Designing a minibinder against ribosomal silencing factor RsfS

The starting design is a helical minibinder of 82 residues that rests mainly by its fourth helix on the target, RsfS from an unclassified Lentisphaerota bacterium.

Target sequence: MDSEAFARRCVEVCEDRKAGDVILFDVRNISVLADFYILCTANSEPHLRAVQDHLHQELAKTGVRPRGREGVAASRWVIVDYGDVLIHVMDPERRDYYRLEELWGQDCILYRSPQDTSSAPVAFGREAARQGSGGGLPRGRKPRAVPEQD

Starting design: QELLEKILEAFEAGNTEKLLSLLEELLDEIENVEDKEEVLEVAMEIFNEVVELLKKKGSSGSSSWLKVAVILEIIIKRLEKQ

A model of the two together, with the target as the first chain:
């Protein structure tokens, strides 16, 4: 498996464990540390540990093991090192503090997982809905007061 | 200045936990650095040595040193923009 194909498999494994905002960077032209970086978010220490463990378990099925000692989930930033691919698993606070995606840049992004706000052109959600009702907001709960004129 | 000396001291001692803490402190004050050229020069020197260390060690304890390298890249990039 070439390193890009392996990196994309790692993305799938992170997403299987519901890691958030997963980004795959091709850094072959800008980093001496790896060919690909993966950045993702785990919302809590147990979640970070689950992502870390899932990577180890799933990739071991293909005979692949991380290269070194990793940090622990309590550090809120763990790098899983598969040599050509480095996977950064961070909690939201560490993610916001370092903003690694700004360091490596948009030009390197090969893949970014969908996010509710980033994947939904909110203003355009109503373009198709002009056939439904004109308004800014969908009915919250069951719009009761919503004039289904009865 | 005092922060930069502590950073070098932690690096030479191999104390990655202290080094990471000090680098975060530097990053917090990055806009207030008086001698940007000196800090940039030291950061680049440490970065290059960490990269060489990572190439040689392979699997040994490299996660902390990887973090050091990444934070140094951030610092260098921020200083170059100034």
């Amino acid at each position: 498996m070439d390193s890009e194909a392996f990196a994309r498999r790692c993305v799938e494994v992170c997403e299987d464990r519901k890691a958030g905002d997963v980004i795959l960077f091709d850094v072959r032209n800008i980093s001496v540390l790896a060919d690909f970086y993966i950045l993702c978010t785990a919302n809590s220490e147990p979640h970070l540990r689950a992502v870390q463990d899932h990577l180890h378990q799933e990739l071991a099925k293909t005979g692949v093991r991380p290269r070194g000692r990793e940090g622990v989930a309590a550090s809120r930033w763990v790098i899983v090192d598969y040599g050509d691919v480095l996977i950064h698993v961070m909690d939201p606070e560490r993610r916001d503090y370092y903003r690694l995606e700004e360091l490596w840049g948009q030009d390197c992004i090969l893949y970014r997982s969908p996010q509710d706000t980033s994947s939904a052109p909110v203003a355009f959600g109503r373009e198709a809905a002009r056939q439904g009702s004109g308004g800014g907001l969908p009915r919250g709960r069951k719009p009761r007061a919503v004039p289904e004129q009865d | 200045q005092e922060l930069l000396e502590k950073i070098l001291e932690a690096f030479e001692a191999g104390n990655t936990e202290k080094l990471l803490s000090l680098l975060e402190e530097l990053l917090d004050e990055i806009e207030n650095v008086e001698d940007k050229e000196e800090v940039l020069e030291v950061a680049m020197e440490i970065f290059n040595e960490v990269v060489e260390l990572l190439k040689k060690k392979g699997s040994s304890g490299s996660s902390s040193w990887l973090k050091v390298a990444v934070i140094l890249e951030i610092i260098i990039k921020r200083l170059e923009k100034q």

Binder helix 4 lies across the target's strand residues Trp77 and Ile79 and reaches Leu100 and Leu103. Helix 2 meets target Arg94, Tyr97 and Tyr98, and helix 3 touches target Val32. Every structure and binding outcome here is computed, not measured. Each mutant is built on and compared with the current lead, the best design so far.

1. What does Q1H+V51I+K67T do? Binder Gln1 is outside the interface, Val51 touches target Val32, and Lys67 lies against target Trp77 and Ile79, hydrogen-bonding to the Trp77 backbone. Result: Predicted binding is reduced. Ile51 adds target Leu33, but Thr67 loses Ile79 and trades the Trp77 bond for one to target Glu70. Threonine may be too short here.

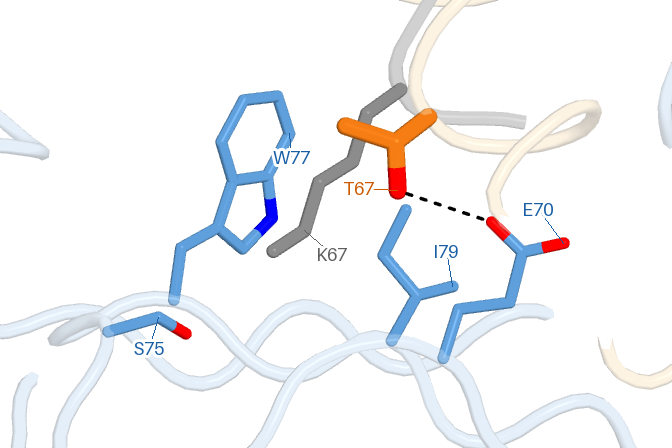
K67T near target Glu70, Trp77 and Ile79, with the old side chain gray, the new one orange and target residues blue. Throughout, dashed lines are the polar contacts of just the one model drawn; only those that persist from model to model count as bonds in the text.

2. How does N32Y+S59V+S62Y+S63Q fare? Binder Asn32 has no lasting contact, Ser59 and Ser62 graze the target around Gly68, and Ser63 touches target Glu70. Result: This mutant is predicted to bind more tightly and becomes the current lead. Tyr62 covers target Arg67 and Gly68 and hydrogen-bonds to Asp81, while Gln63 bonds to the backbone of target Ile79. The binder shifts, and the longer side chains probably span gaps that serine cannot.

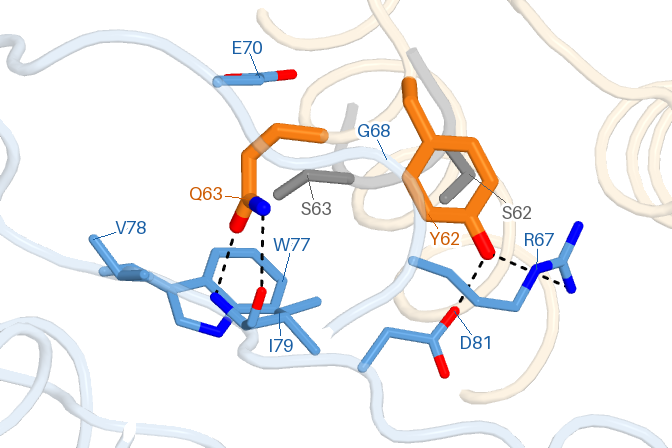
S62Y and S63Q near target Arg67, Gly68, Ile79 and Asp81.

3. What follows from L27Y+K67Q+V70E? Binder Leu27 rests on target Tyr97 and Tyr98, Lys67 on Trp77 and Ile79, and Val70 on Trp77, Ile79 and His88. Result: The set is predicted to diminish binding. Tyr27 adds hydrogen bonds to the target backbone and Glu70 bonds to target Tyr37, but Gln67 loses Ile79. Partly burying a charge at position 70 may cost more than these bonds repay.

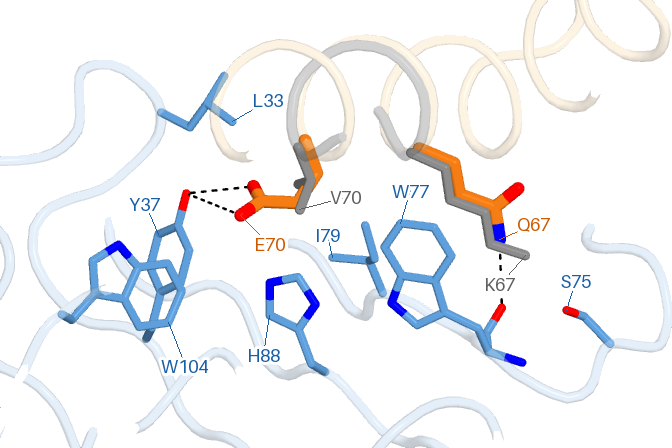
V70E and K67Q near target Tyr37, Trp77, Ile79 and His88.

4. What about L27W+L40I+K77L? Binder Leu27 touches target Tyr97 and Tyr98, Lys77 touches target Leu103, and Leu40 is outside the interface. Result: Predicted binding is improved, making this the current lead. The pose shifts, yet Trp27 and Leu77 keep the same partners. A broad ring plausibly suits the tyrosines, and an uncharged side chain the leucine.

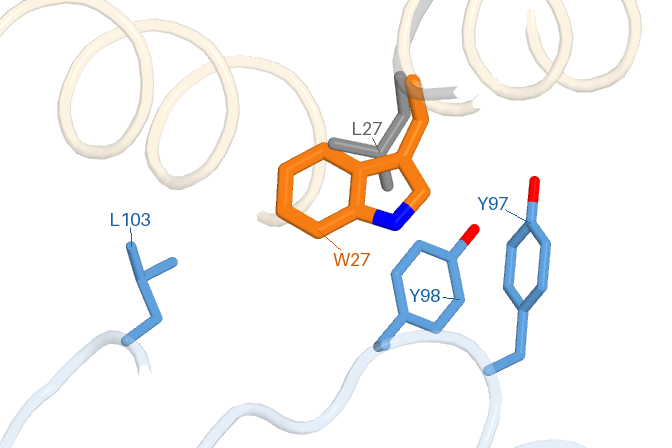
L27W near target Tyr97, Tyr98 and Leu103, with the old binder overlaid on the new pose.

5. What does E9D+E12D+Y62M+K67R change? Binder Glu9 and Glu12 lack target partners, Tyr62 holds target Arg67, Gly68 and Asp81, and Lys67 engages target Ser75, Trp77 and Ile79. Result: The mutant is predicted to bind more weakly. Arg67 preserves the lysine's contacts while Met62 keeps none of the tyrosine's, so the missing ring and hydroxyl are the likelier cause.

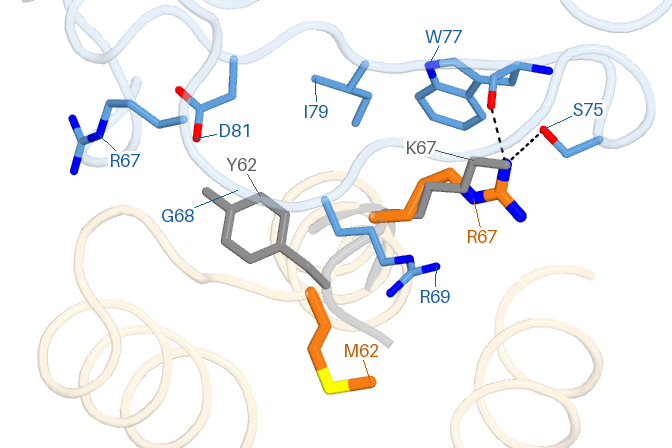
K67R and Y62M near target Arg67, Gly68, Trp77 and Asp81.

6. How does W27L+E49I+Q63W+V70Y compare? Binder Trp27 sits on target Tyr97 and Tyr98, Gln63 on Ile79, and Val70 on Leu33, Trp77 and His88; Glu49 has no partner. Result: The combination is predicted to be strongly deleterious. Trp63 and Tyr70 touch more of the target, but binder Tyr62 loses target Gly68 and binder Leu66 loses target Asp81. The added bulk may lever helix 4 out of place.

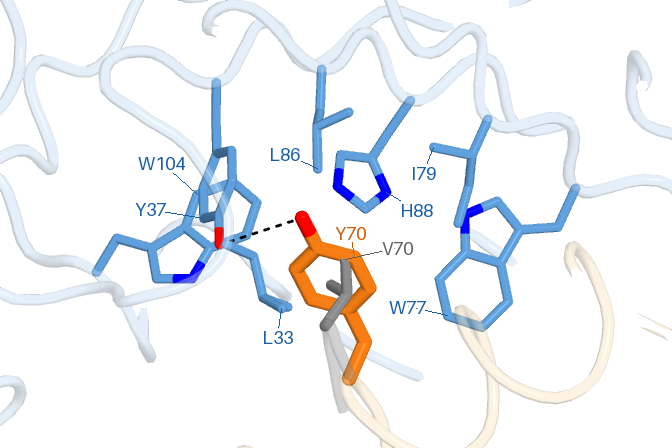
V70Y among target Leu33, Tyr37, Trp77, His88 and Trp104.

7. What happens with E37K+E45H+E49D? Of these helix 3 glutamates, only Glu45 brushes the target, at Arg141. Result: Predicted binding is essentially unchanged, and the current lead stays. None of the replacements makes a lasting contact, which probably explains the tolerance.

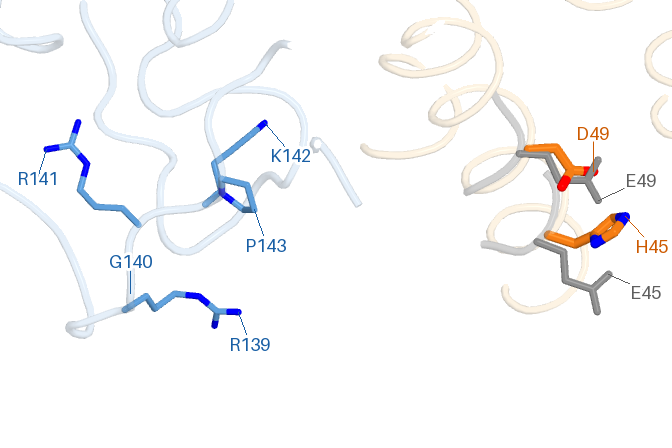
E45H and E49D with target Arg139 through Pro143.

8. What does E24F+L77I+K81E bring? Binder Glu24 forms a salt bridge with target Arg94 and hydrogen bonds with Tyr97 and Tyr98. Binder Leu77 touches target Leu103, and Lys81 bonds to that residue's backbone. Result: The set is predicted to be neutral and is not kept. Those bonds vanish, Ile77 turns to target Ile30, and binder Trp27 leaves the tyrosines. Phe24 nestles against target Tyr98, Leu100 and Leu103, perhaps compensating through hydrophobic contact.

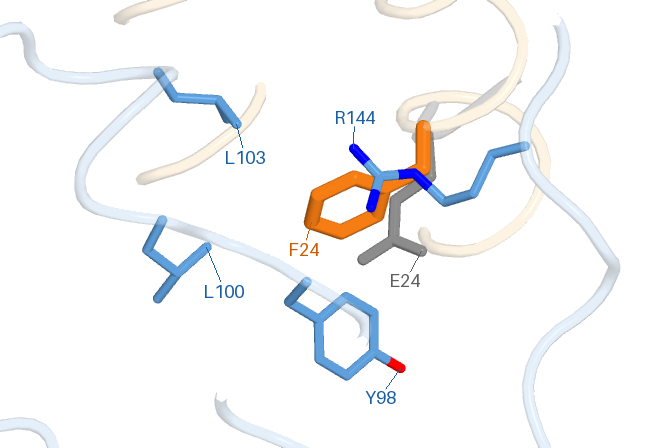
E24F near target Tyr98, Leu100 and Leu103, with the old binder overlaid on the new pose.

9. And E5M+E12I+E24K+E49V? Among these binder residues only Glu24 engages the target, through Arg94, Tyr97 and Tyr98. Result: Predicted binding is reduced. Lys24 still meets the tyrosines, but the salt bridge goes and binder Trp27 again slips off them. Lysine may compensate less well than phenylalanine, and its charge could repel Arg94.

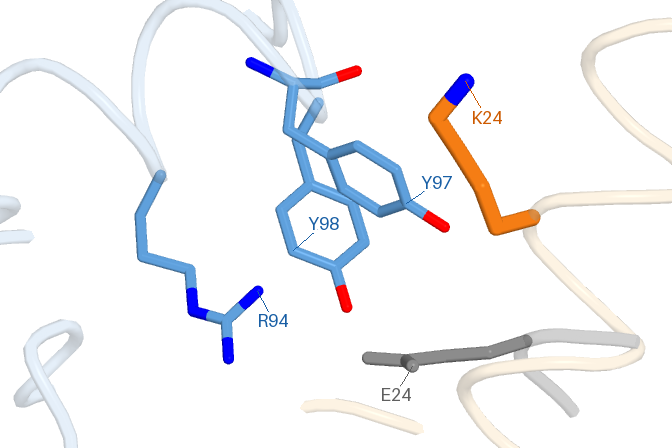
E24K near target Arg94, Tyr97 and Tyr98.

10. What comes of L8K+E45Q+F47L+L77I? Binder Phe47 covers target Val32 and Leu33, Leu77 meets target Leu103, Glu45 skims target Arg141, and Leu8 has no partner. Result: Predicted binding is about the same, so the current lead stands. Leu47 retains Val32 alone and Ile77 retains Leu103, suggesting that other hydrophobic side chains can serve here.

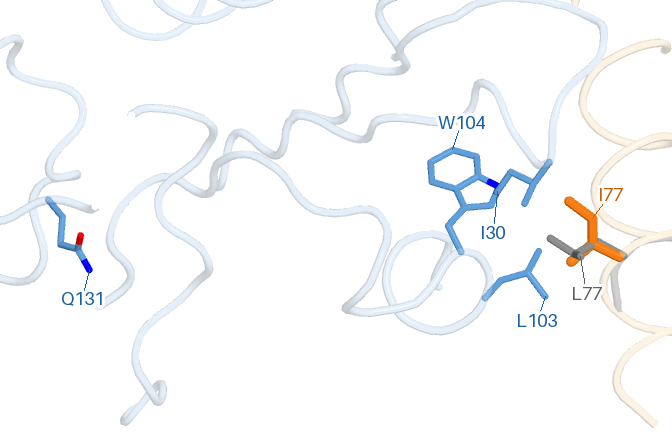
L77I near target Ile30, Leu103 and Trp104.

11. How does D28E+E38K+F47W+L77G perform? Binder Asp28 hydrogen-bonds to target Tyr97, Phe47 and Leu77 sit as just described, and Glu38 is outside the interface. Result: It is predicted to bind much more weakly. Glu28 loses the hydrogen bond, Trp47 loses target Leu33, and Gly77 leaves target Leu103. Glycine may also loosen helix 4, though these effects cannot be separated.

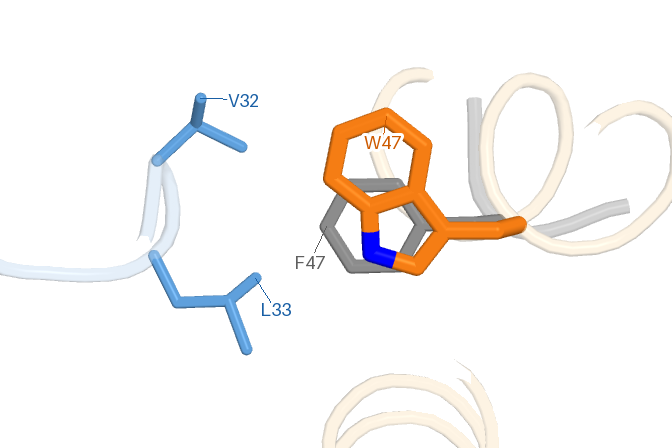
F47W near target Val32 and Leu33.

12. What is the effect of E37Q+E41R+E49Q? None of these binder glutamates stays in contact with the target. Result: The substitutions are predicted to be neutral and are not carried forward. The new residues also lack partners, so charge at these helix 3 positions seems to matter little.

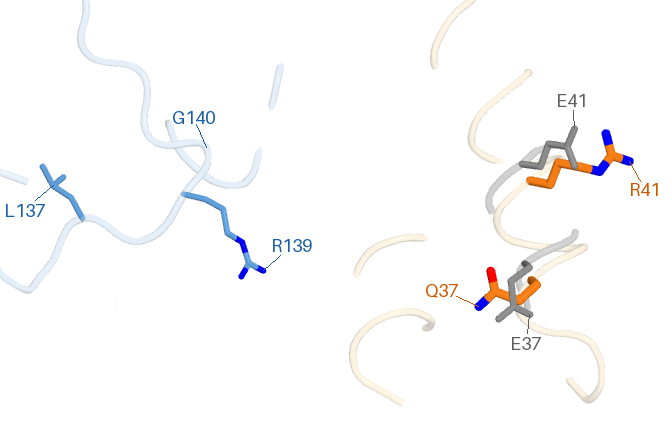
E41R and E37Q with target Leu137, Arg139 and Gly140.

13. What does E12D+E38A+Y62L do? Binder Glu12 and Glu38 lie off the interface, while Tyr62 engages target Arg67, Gly68 and Asp81. Result: Predicted binding is sharply reduced. Leu62 only grazes Gly68 and cannot supply the hydroxyl bond to Asp81. As with methionine, a hydrophobic side chain alone appears insufficient.

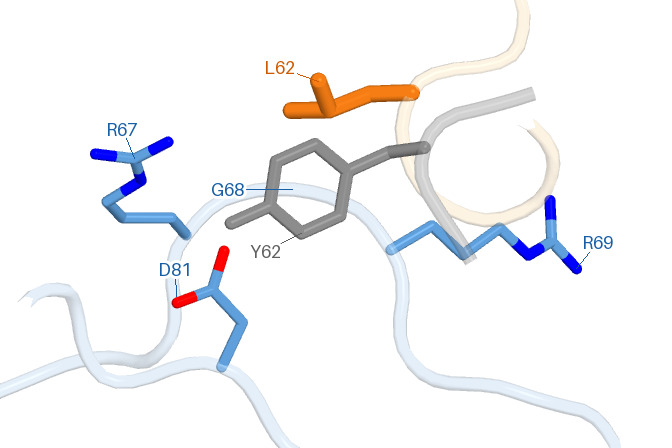
Y62L near target Arg67, Gly68 and Asp81.

14. How does E5D+F11W+E38D+E73R fare? Of these binder residues only Glu73 meets the target, now touching Leu33 and hydrogen-bonding to Ser31, Tyr37 and the Val32 backbone. Result: The set is predicted to diminish binding greatly. Arg73 loses this network and merely brushes target Ile30. The site probably needs a hydrogen-bond acceptor, whereas arginine's side chain is a donor.

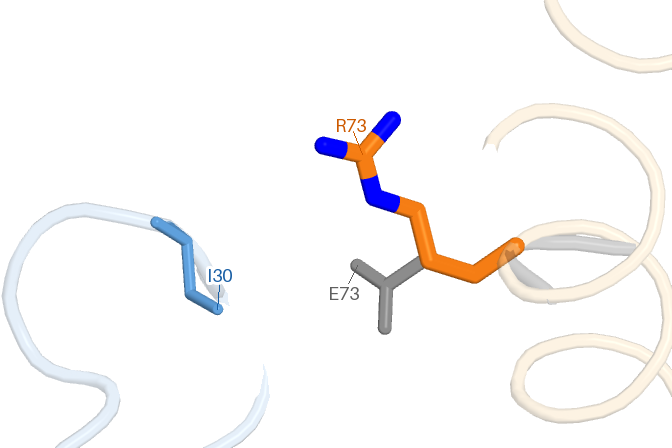
E73R near target Ile30, with the old binder overlaid on the new pose.

15. What about E9A+E41G+E73V+L77Q? Binder Glu73 holds that same network, Leu77 rests on target Leu103, and Glu9 and Glu41 lack partners. Result: This mutant is predicted to bind far more weakly. Val73 makes no lasting contact, and Gln77 exchanges Leu103 for a hydrogen bond to target Trp104. Losing the carboxylate at position 73 is again a likely cause.

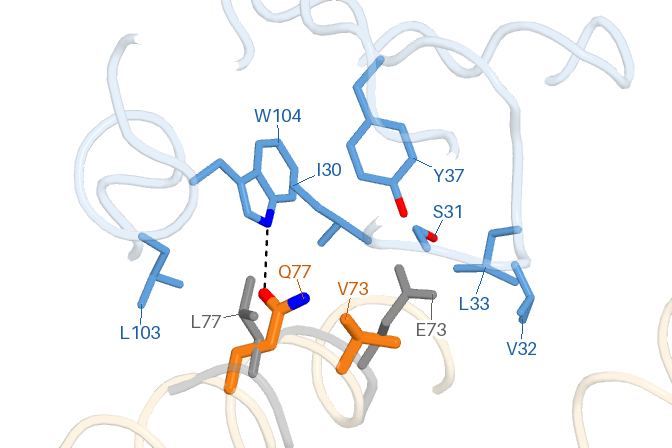
E73V and L77Q near target Ser31, Tyr37, Leu103 and Trp104.

16. What follows from S60R+V70Q+I74D? Binder Val70 touches target Leu33, Trp77 and His88, Ile74 touches target Tyr98, Leu100 and Leu103, and Ser60 has no partner. Result: The set is predicted to boost binding and becomes the current lead. Gln70 hydrogen-bonds to target Tyr37 and His88, Asp74 bonds to target Trp104 while keeping both leucines, and Arg60 stays free. Glutamine may satisfy these polar groups without glutamate's charge or tyrosine's bulk, although no mutant isolates its effect.

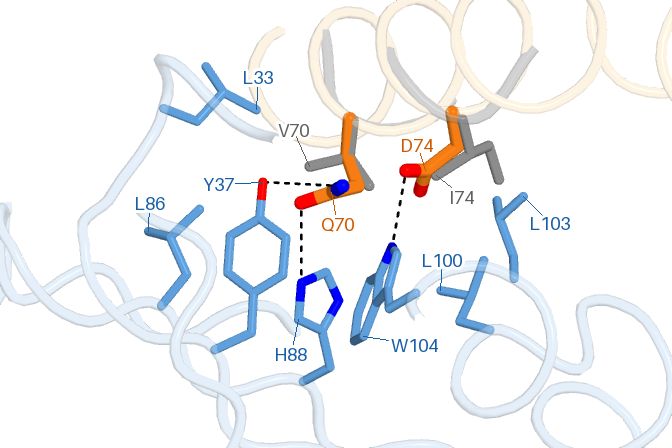
V70Q and I74D near target Tyr37, His88, Leu100, Leu103 and Trp104.

The best design combines mutants 2, 4 and 16 and is predicted to bind far more tightly than the start.

Final design: QELLEKILEAFEAGNTEKLLSLLEELWDEIEYVEDKEEVIEVAMEIFNEVVELLKKKGVRGYQSWLKVAQILEDIILRLEKQ

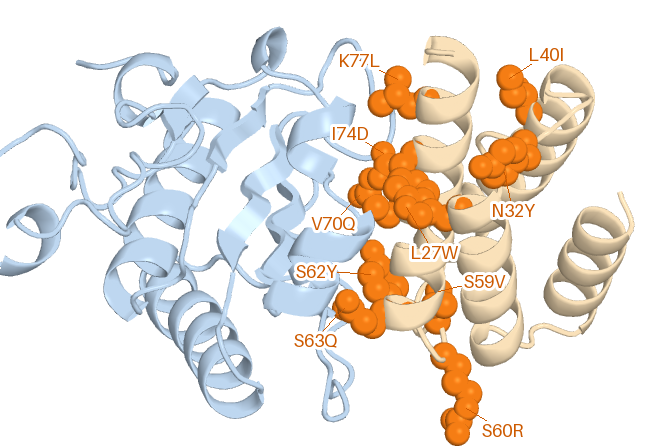
The final complex, with the target pale blue, the binder pale orange and side chains that differ from the start as orange spheres.

The predictions favor an interface carried by binder helix 4, with hydrogen bonds set among hydrophobic contacts. Because substitutions come in groups, each preference is an inference. The clearest are tyrosine at 62, facing target Asp81, and glutamate at 73, facing target Ser31, Val32 and Tyr37. Also favored are glutamine at 63 and lysine at 67 to reach the target's strand backbone, glutamine at 70 for target Tyr37 and His88, and aspartate at 74 for target Trp104.

Around this helix, the predictions favor binder Glu24, Trp27 and Asp28 against the target's Arg94, Tyr97 and Tyr98 patch, with phenylalanine tolerated at 24. Hydrophobic side chains suit 47 and 77, while 37, 41, 45 and 49 accept varied polar residues. Predicted binding suffers in mutants with aliphatic residues at 62, arginine or valine at 73, glutamate or tyrosine at 70, lysine at 24, or glycine or glutamine at 77, so those are the choices to avoid.